# An antibody Fv against a SinR family protein, swap by swap

Target, a SinR family protein from Microbacteriaceae: MAKYLLSYDLSSPVRNYDDLIKHLESTYGADGHVLESVWLIDSQDSIGDVRDAAREFIDANDKLMVVALKENVGHRWATANLDSVSRWFKGH

Starting Fv: VH: QVQLVQSGAEVKKPGASVKVSCKASGYIESVKSIGWFRQAPGQGLEWIGDIFLKNGVANYNEIFKGKATMTADTSTNTAYMELSSLRSEDTAVYYCSRVFEPIIYDYWGQGTLVTVSS VL: DIQMTQRPDSLSASVGDRVTMSCKSSQSLYYSDTGKNFLTWYQQKPGQPPKLLIYWASTRYSGVPDRFSGSGSGTDFTFTISSLQPEDIATYYCQNALSRPPTFGQGTKVEIK

Here is the predicted structure of the unmutated complex.
Amino acid sequence: MAKYLLSYDLSSPVRNYDDLIKHLESTYGADGHVLESVWLIDSQDSIGDVRDAAREFIDANDKLMVVALKENVGHRWATANLDSVSRWFKGH
Amino acid sequence: QVQLVQSGAEVKKPGASVKVSCKASGYIESVKSIGWFRQAPGQGLEWIGDIFLKNGVANYNEIFKGKATMTADTSTNTAYMELSSLRSEDTAVYYCSRVFEPIIYDYWGQGTLVTVSS
Amino acid sequence: DIQMTQRPDSLSASVGDRVTMSCKSSQSLYYSDTGKNFLTWYQQKPGQPPKLLIYWASTRYSGVPDRFSGSGSGTDFTFTISSLQPEDIATYYCQNALSRPPTFGQGTKVEIK
């Protein structure tokens, strides 16, 4: 299992975001959707596979990044006005 | 150096289903996603969807949601596209293609003619 | 969806002629962050699948002869065959590669006189 942060910047608000969101929810879990465009992911998939699967749901003028979170060091986060990040780490 | 070989022509009655296969060979490591298209006689191309083969994640053109189902078998490097509730207007040649760059398709299968007649 | 309109619907030319055709998109296909125009050209001969010729408006795909070229930006694109050969008889399609669904023009059919 590896942990990732996935984020995107979508060019059109009228585009079919619903399919991207459904993909991320069904594949990695809705509890990882911590901000409008930010997901925490816990998966056996490689970072490249996480990116490539998500690429099926974005356009050429959309931006996507996936960053690996460091393993085997205590999880560190700091948040304001949300609890979803701490809940996610407690359950993963 | 990728080849995509599709299953043979099909003749179906309205209301039936059809499943078209697309087997990749050659440098299969480069085949990460397959797109599916159709082309009715004398018409242009219409995108059905793309599928990421490794985990079967598929994105469909809205007009084919509920009509088309794309699947993949990684052990045989084969993608499948199934159309349900066939109508005469589904008569077309169906193509699979390798996604070269997102939304750009470089290797194409030979096509599968699906004829729906009442 | 981005609409793609090609002109002319068909043309007839002699071997050796310079052939041009146009493609218009209903929205700009230019993305400033990458500096690319996401417009693709395909060739389709009768009874055959499409063949990728040009991507990003002007980049020739590997193995495509130099006589094929693409140009244009934003919403207006041109495909050129500098010296028409007998084997170039085909229908040529432009395709939006900026956003899903990928949409195709209706095609320009090229014939030899």

The site centred on the target's acidic helix from Asp49 to Phe57 and the following loop, Ile58 to Asn61. The heavy chain mostly covered the helix, and the light chain the loop. All structures and binding effects here were computed rather than measured. Numbering is sequential along each chain, and "the reference" means the best design so far.

## Heavy-chain N55S and light-chain Y31D

Predicted affinity rose, and this design became the reference. Light-chain Tyr31 had hydrogen-bonded to the backbone of target Asn61; aspartate lost that bond but still lay against the residue. Heavy-chain position 55 only grazed the target, before and after. These contacts did not explain the gain.

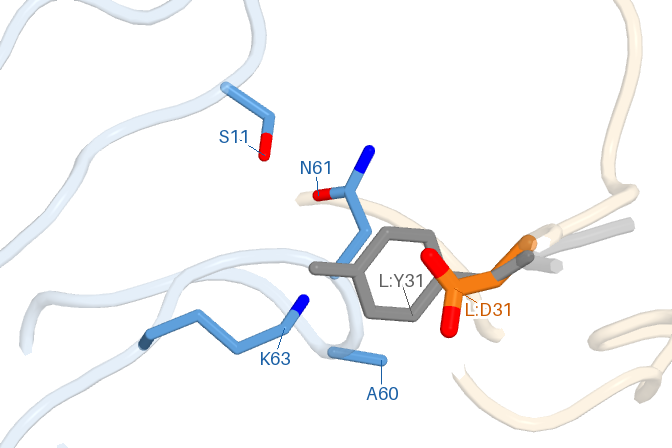
Light-chain Y31D, with the old side chain gray, the new one orange, and target Ser11, Ala60, Asn61 and Lys63 blue. In every panel, a dashed line is a polar contact in that particular model; only those that persist from model to model count as bonds in the text.

## Heavy-chain S33N and light-chain L98H

This pair badly underperformed in silico. Heavy-chain Ser33 had hydrogen-bonded to target Glu56, while light-chain Leu98 had shared a backbone hydrogen bond with target Ala60 and rested on Asn61. The new complex could not be modelled reliably, leaving the cause open.

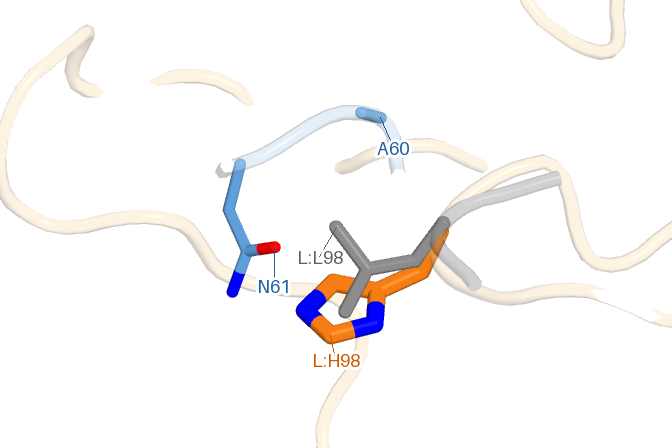
Light-chain L98H beside target Ala60 and Asn61.

## Heavy-chain N59G

Predicted binding was weaker. The asparagine had hydrogen-bonded to the backbone of target Glu56 and pressed against Glu56 and Phe57, whereas glycine merely brushed target Asp19. Removing the side chain probably cost both a polar anchor and close packing.

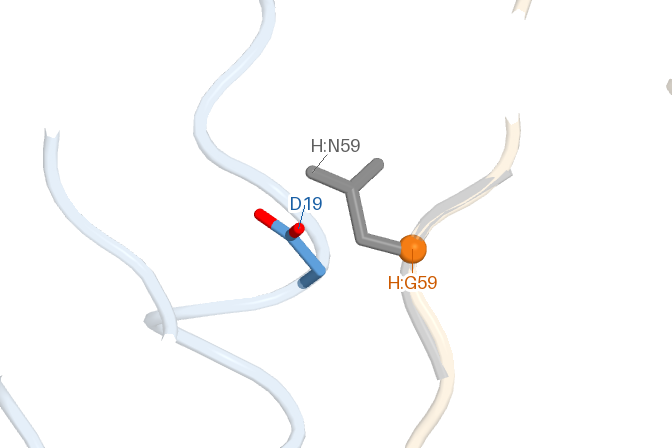
Heavy-chain N59G near target Asp19, with the old binder laid onto the new pose.

## Heavy-chain P102Q and light-chain D33G

Predicted affinity fell sharply. Heavy-chain Gln102 exchanged proline's contact with target Arg55 for hydrogen bonds to the backbone of Ile58 and Asp59. Light-chain Gly33 gave up the salt bridge to target Lys63, a loss the new bonds may not have repaid.

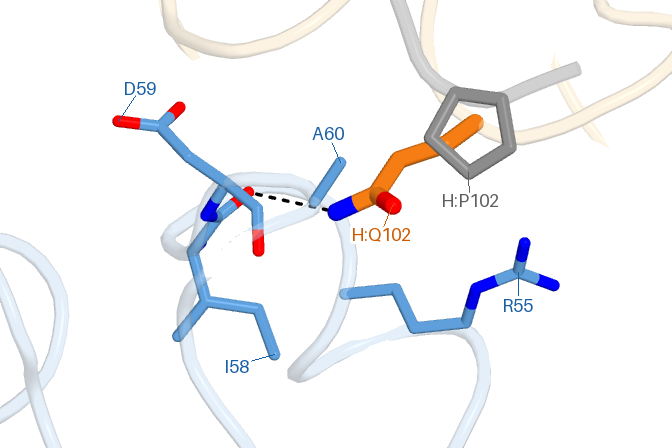
Heavy-chain P102Q among target Arg55, Ile58, Asp59 and Ala60.

## Heavy-chain D50W and S55E

These swaps were predicted to weaken binding greatly. Heavy-chain Trp50 removed a like charge near target Glu56 and bonded to its backbone, while heavy-chain Glu55 hydrogen-bonded to target His23 and Thr27. But the pose shifted, perhaps to accommodate the indole, and heavy-chain Phe52 and Lys54 lost their packing against target Asp49.

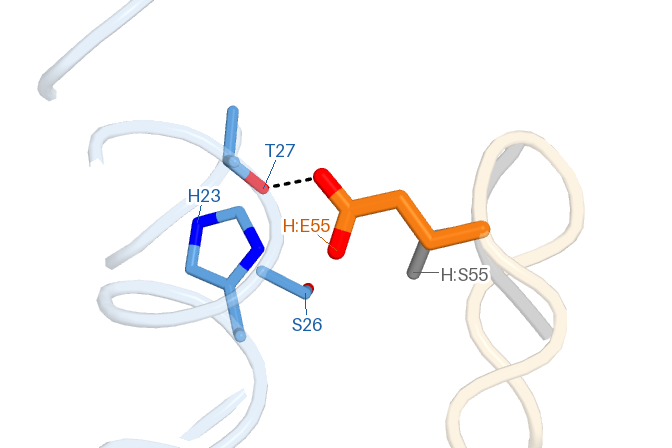
Heavy-chain S55E near target His23, Ser26 and Thr27, with the old binder laid onto the new pose.

## Heavy-chain P102I

This design outperformed the reference in silico and replaced it. Proline had leaned on target Arg55 alone; isoleucine also reached Ile58 and Asp59. The branched side chain probably buried more of the helix-loop junction, although heavy-chain Asn59 lost its packing against target Glu56.

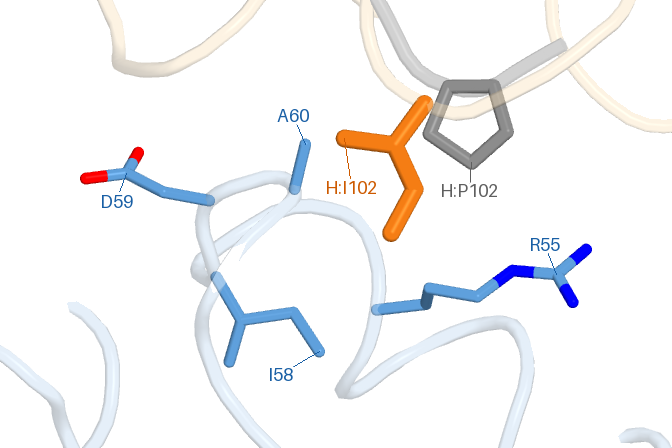
Heavy-chain P102I among target Arg55, Ile58, Asp59 and Ala60.

## Light-chain D31T and R100G

Predicted binding was far weaker. Light-chain Arg100 had hydrogen-bonded to the backbone of target Arg55, Glu56 and Ile58, where a helix end exposes carbonyls that suit a positive group. Glycine bonded only through its backbone, to target Arg15 and Asp59. Losing that cap seemed the likelier cause, though light-chain Thr31 also drew back from target Asn61.

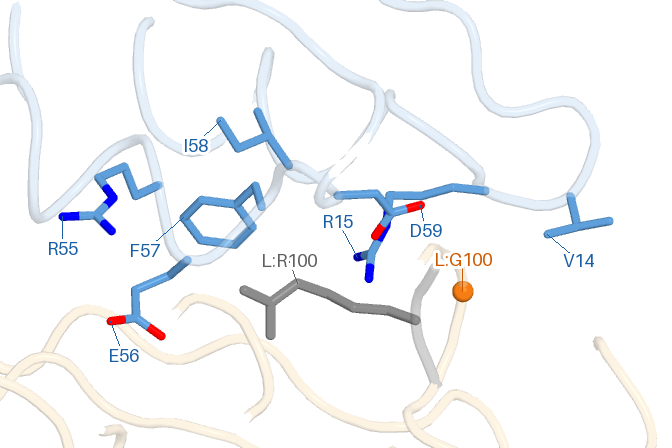
Light-chain R100G with target Arg15 and Arg55 through Asp59.

## Light-chain A97G

Predicted affinity held level, so the reference stayed. Both residues only skimmed target Ala60, suggesting that the methyl group contributed little.

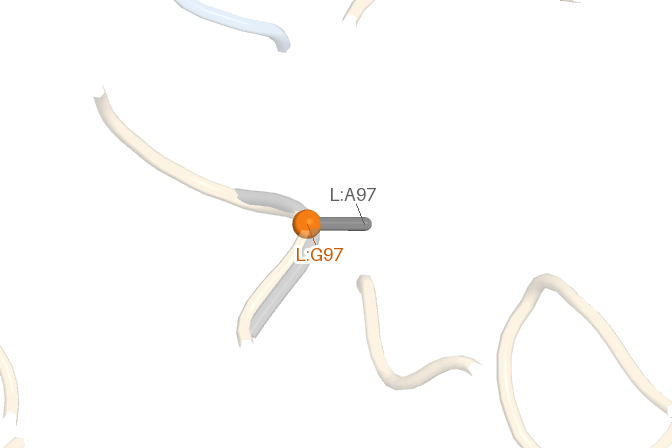
Light-chain A97G, with no target residue close enough to draw.

## Heavy-chain S55L and light-chain P101S

The pair was predicted to strengthen binding, and both swaps were carried forward. Where serine had grazed target Ala53, heavy-chain Leu55 settled against target Asp45 and Asp49. Light-chain position 101 made no lasting contact either way. The added packing plausibly helped, but an indirect effect of replacing proline could not be excluded.

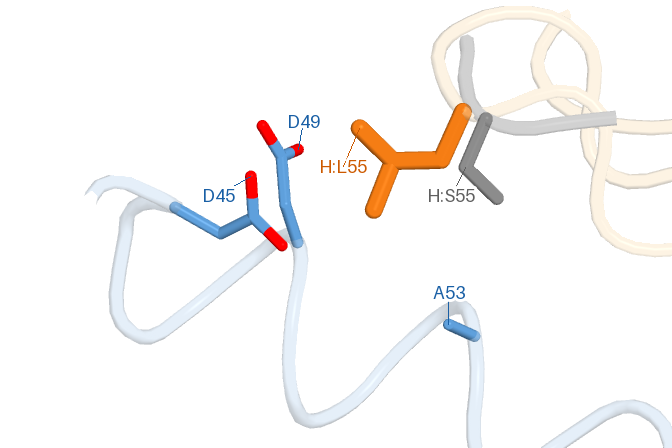
Heavy-chain S55L beside target Asp45, Asp49 and Ala53.

## Light-chain D31Y and L98W

Predicted affinity fell steeply. Both new rings still met target Asn61, and the backbone bond to target Ala60 survived. Nearby, light-chain Arg100 gained a bond to the backbone of target Phe57 but lost its packing and salt bridge with Glu56, so the extra bulk may have disturbed it.

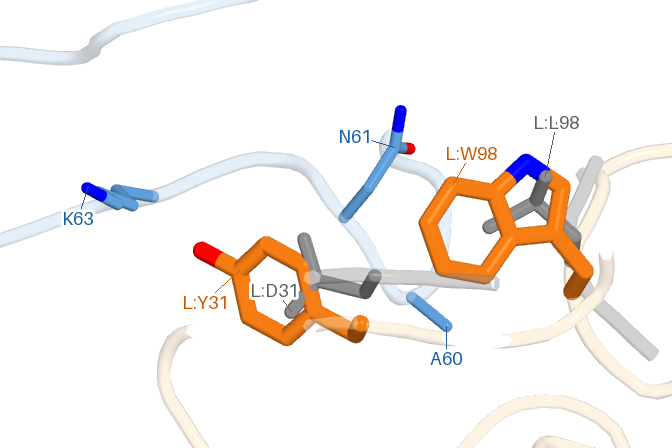
Light-chain L98W and D31Y with target Ala60, Asn61 and Lys63.

## Heavy-chain I51H and light-chain L98F

In silico, this design underperformed by a wide margin. Light-chain Phe98 kept leucine's contacts and added packing against target Ala60, which heavy-chain Ile102 lost. Heavy-chain His51 gave up only a glancing touch on target Glu56. Such small changes did not account for the drop.

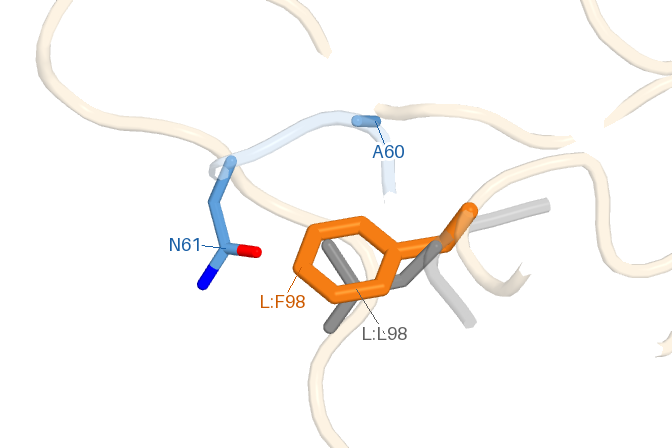
Light-chain L98F beside target Ala60 and Asn61.

## Heavy-chain I28T and light-chain A97G

Predicted binding was essentially unchanged, and neither swap was kept. Heavy-chain position 28 had no stable target contact with either side chain, and light-chain position 97 remained at the fringe of target Ala60.

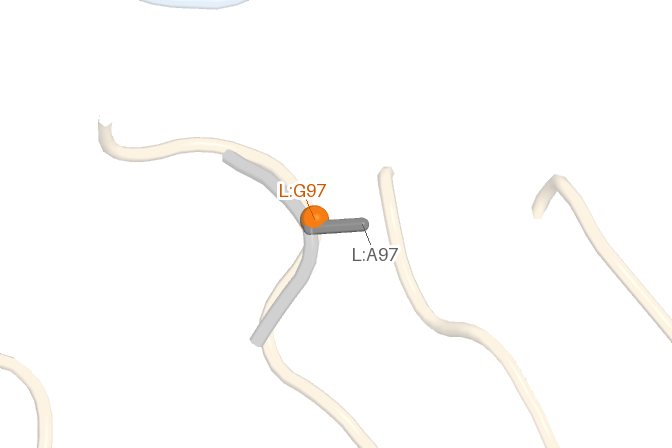
Light-chain A97G, with no target residue in drawing range.

## Light-chain A97G

Alone on the current reference, this swap again left predicted affinity about the same and was not adopted. Its faint contact with target Ala60 persisted.

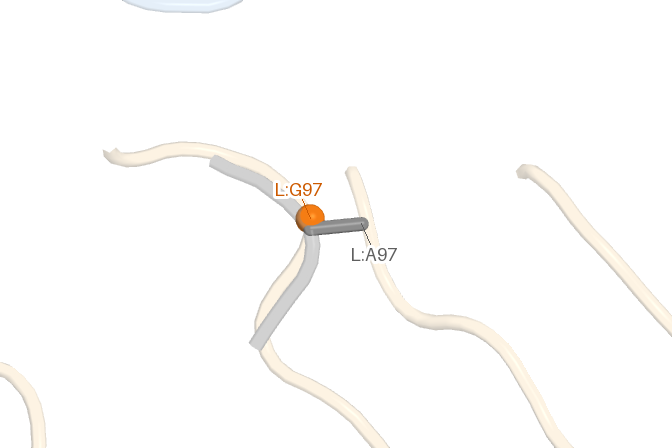
Light-chain A97G, with no target residue near enough to show.

## Heavy-chain S33R and I103V

Predicted affinity fell. Heavy-chain Arg33 replaced serine's hydrogen bond to target Glu56 with a salt bridge and bonded to the backbone of target Asp52. However, it also approached target Arg55, where repulsion may have offset those gains. Heavy-chain Val103 lost isoleucine's slight contacts with target Ile58 and Ala60.

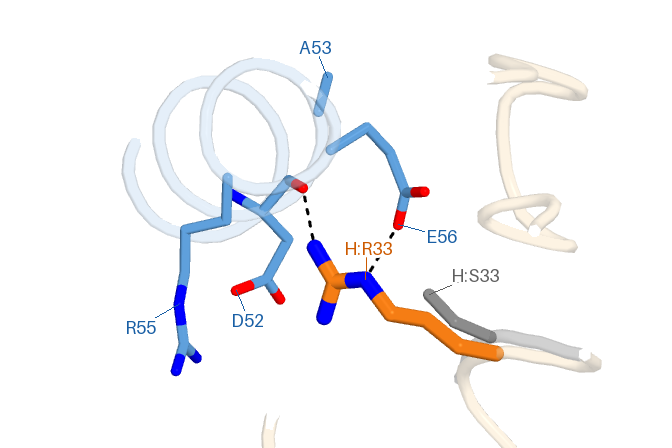
Heavy-chain S33R among target Asp52, Ala53, Arg55 and Glu56.

## Light-chain D31S and L98E

Together these were predicted to weaken binding. Both new residues hydrogen-bonded to target Asn61, but light-chain Glu98 put a carboxylate near target Asp59. Repulsion, or the cost of stripping water from that charge, may have outweighed the bonds.

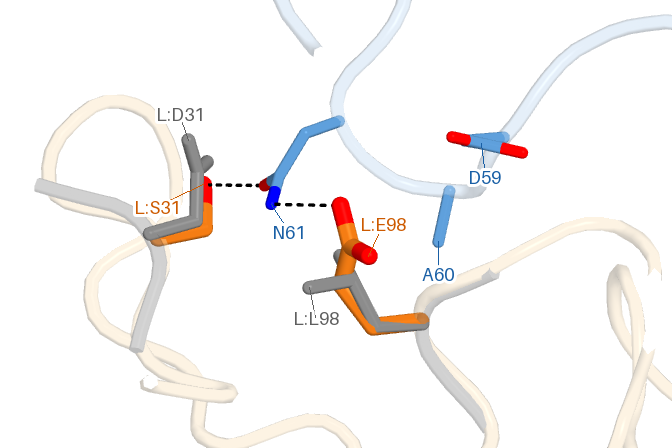
Light-chain L98E and D31S with target Asp59, Ala60 and Asn61.

## Heavy-chain K32W and light-chain D33R

Predicted binding was much weaker. Heavy-chain Trp32 lay against target Asp52 and Arg55 but forfeited lysine's salt bridge to Asp52. Light-chain Arg33 found a salt bridge with target Asp9 while placing a positive charge beside target Lys63, aspartate's former partner. Breaking the original charge pairs probably dominated.

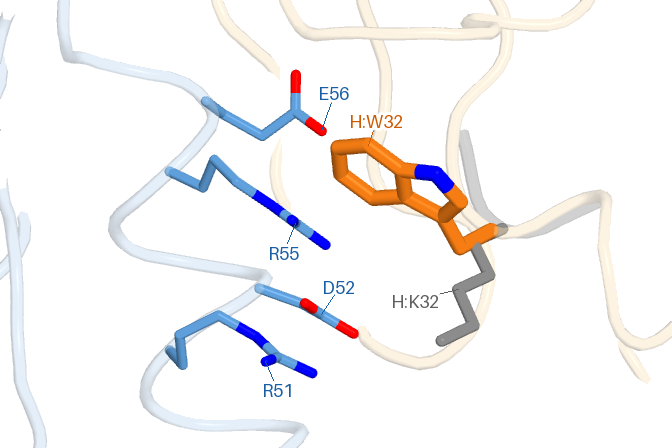
Heavy-chain K32W among target Arg51, Asp52, Arg55 and Glu56.

## Heavy-chain V57Y and N59K

This design greatly underperformed in silico. Heavy-chain Tyr57 kept valine's contacts with target His23, Ala53 and Phe57 and added Thr27. Heavy-chain Lys59 formed a salt bridge with target Asp19 but abandoned the backbone of target Glu56. That loss, shared with N59G, may have mattered, as may heavy-chain Leu55 slipping off target Asp49.

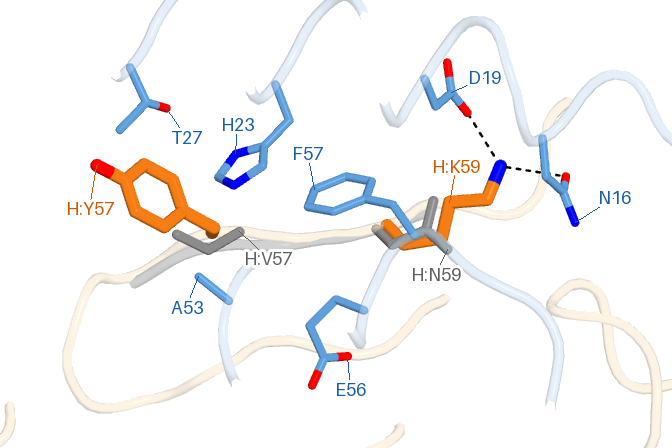
Heavy-chain V57Y and N59K with target Asp19, His23, Thr27, Ala53, Glu56 and Phe57.

## The final design

The overall best carried heavy-chain N55L (by way of serine) and P102I, with light-chain Y31D and P101S. Its predicted binding was far stronger than the starting Fv's, and its interface was modelled with confidence.

Final Fv: VH: QVQLVQSGAEVKKPGASVKVSCKASGYIESVKSIGWFRQAPGQGLEWIGDIFLKLGVANYNEIFKGKATMTADTSTNTAYMELSSLRSEDTAVYYCSRVFEIIIYDYWGQGTLVTVSS VL: DIQMTQRPDSLSASVGDRVTMSCKSSQSLYDSDTGKNFLTWYQQKPGQPPKLLIYWASTRYSGVPDRFSGSGSGTDFTFTISSLQPEDIATYYCQNALSRSPTFGQGTKVEIK

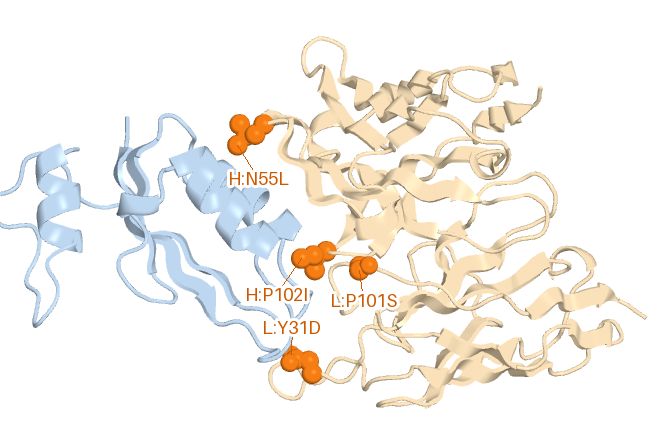
The final complex, with the target pale blue, the binder pale orange and side chains that differ from the start as orange spheres.

## What this target wants

The predictions favored hydrogen-bond donors around target Glu56: heavy-chain Asn59, supported by a single swap, and heavy-chain Ser33 and light-chain Arg100, supported only by paired ones. They also appeared to favor matched charges, with heavy-chain Lys32 facing target Asp52 and light-chain Asp33 facing target Lys63.

For packing, they favored medium-sized aliphatic side chains: isoleucine at heavy-chain 102 and, less certainly, leucine at heavy-chain 55 and light-chain 98. Heavy-chain Phe52 and Lys54 also lay on the helix but were never varied.

Designs fared worse with a ring or an acid at light-chain 98, tryptophan at heavy-chain 50, or a new like charge beside target Arg55, Asp59 or Lys63, though each came with a second swap. New hydrogen bonds and salt bridges did not raise predicted affinity when existing anchors were given up for them.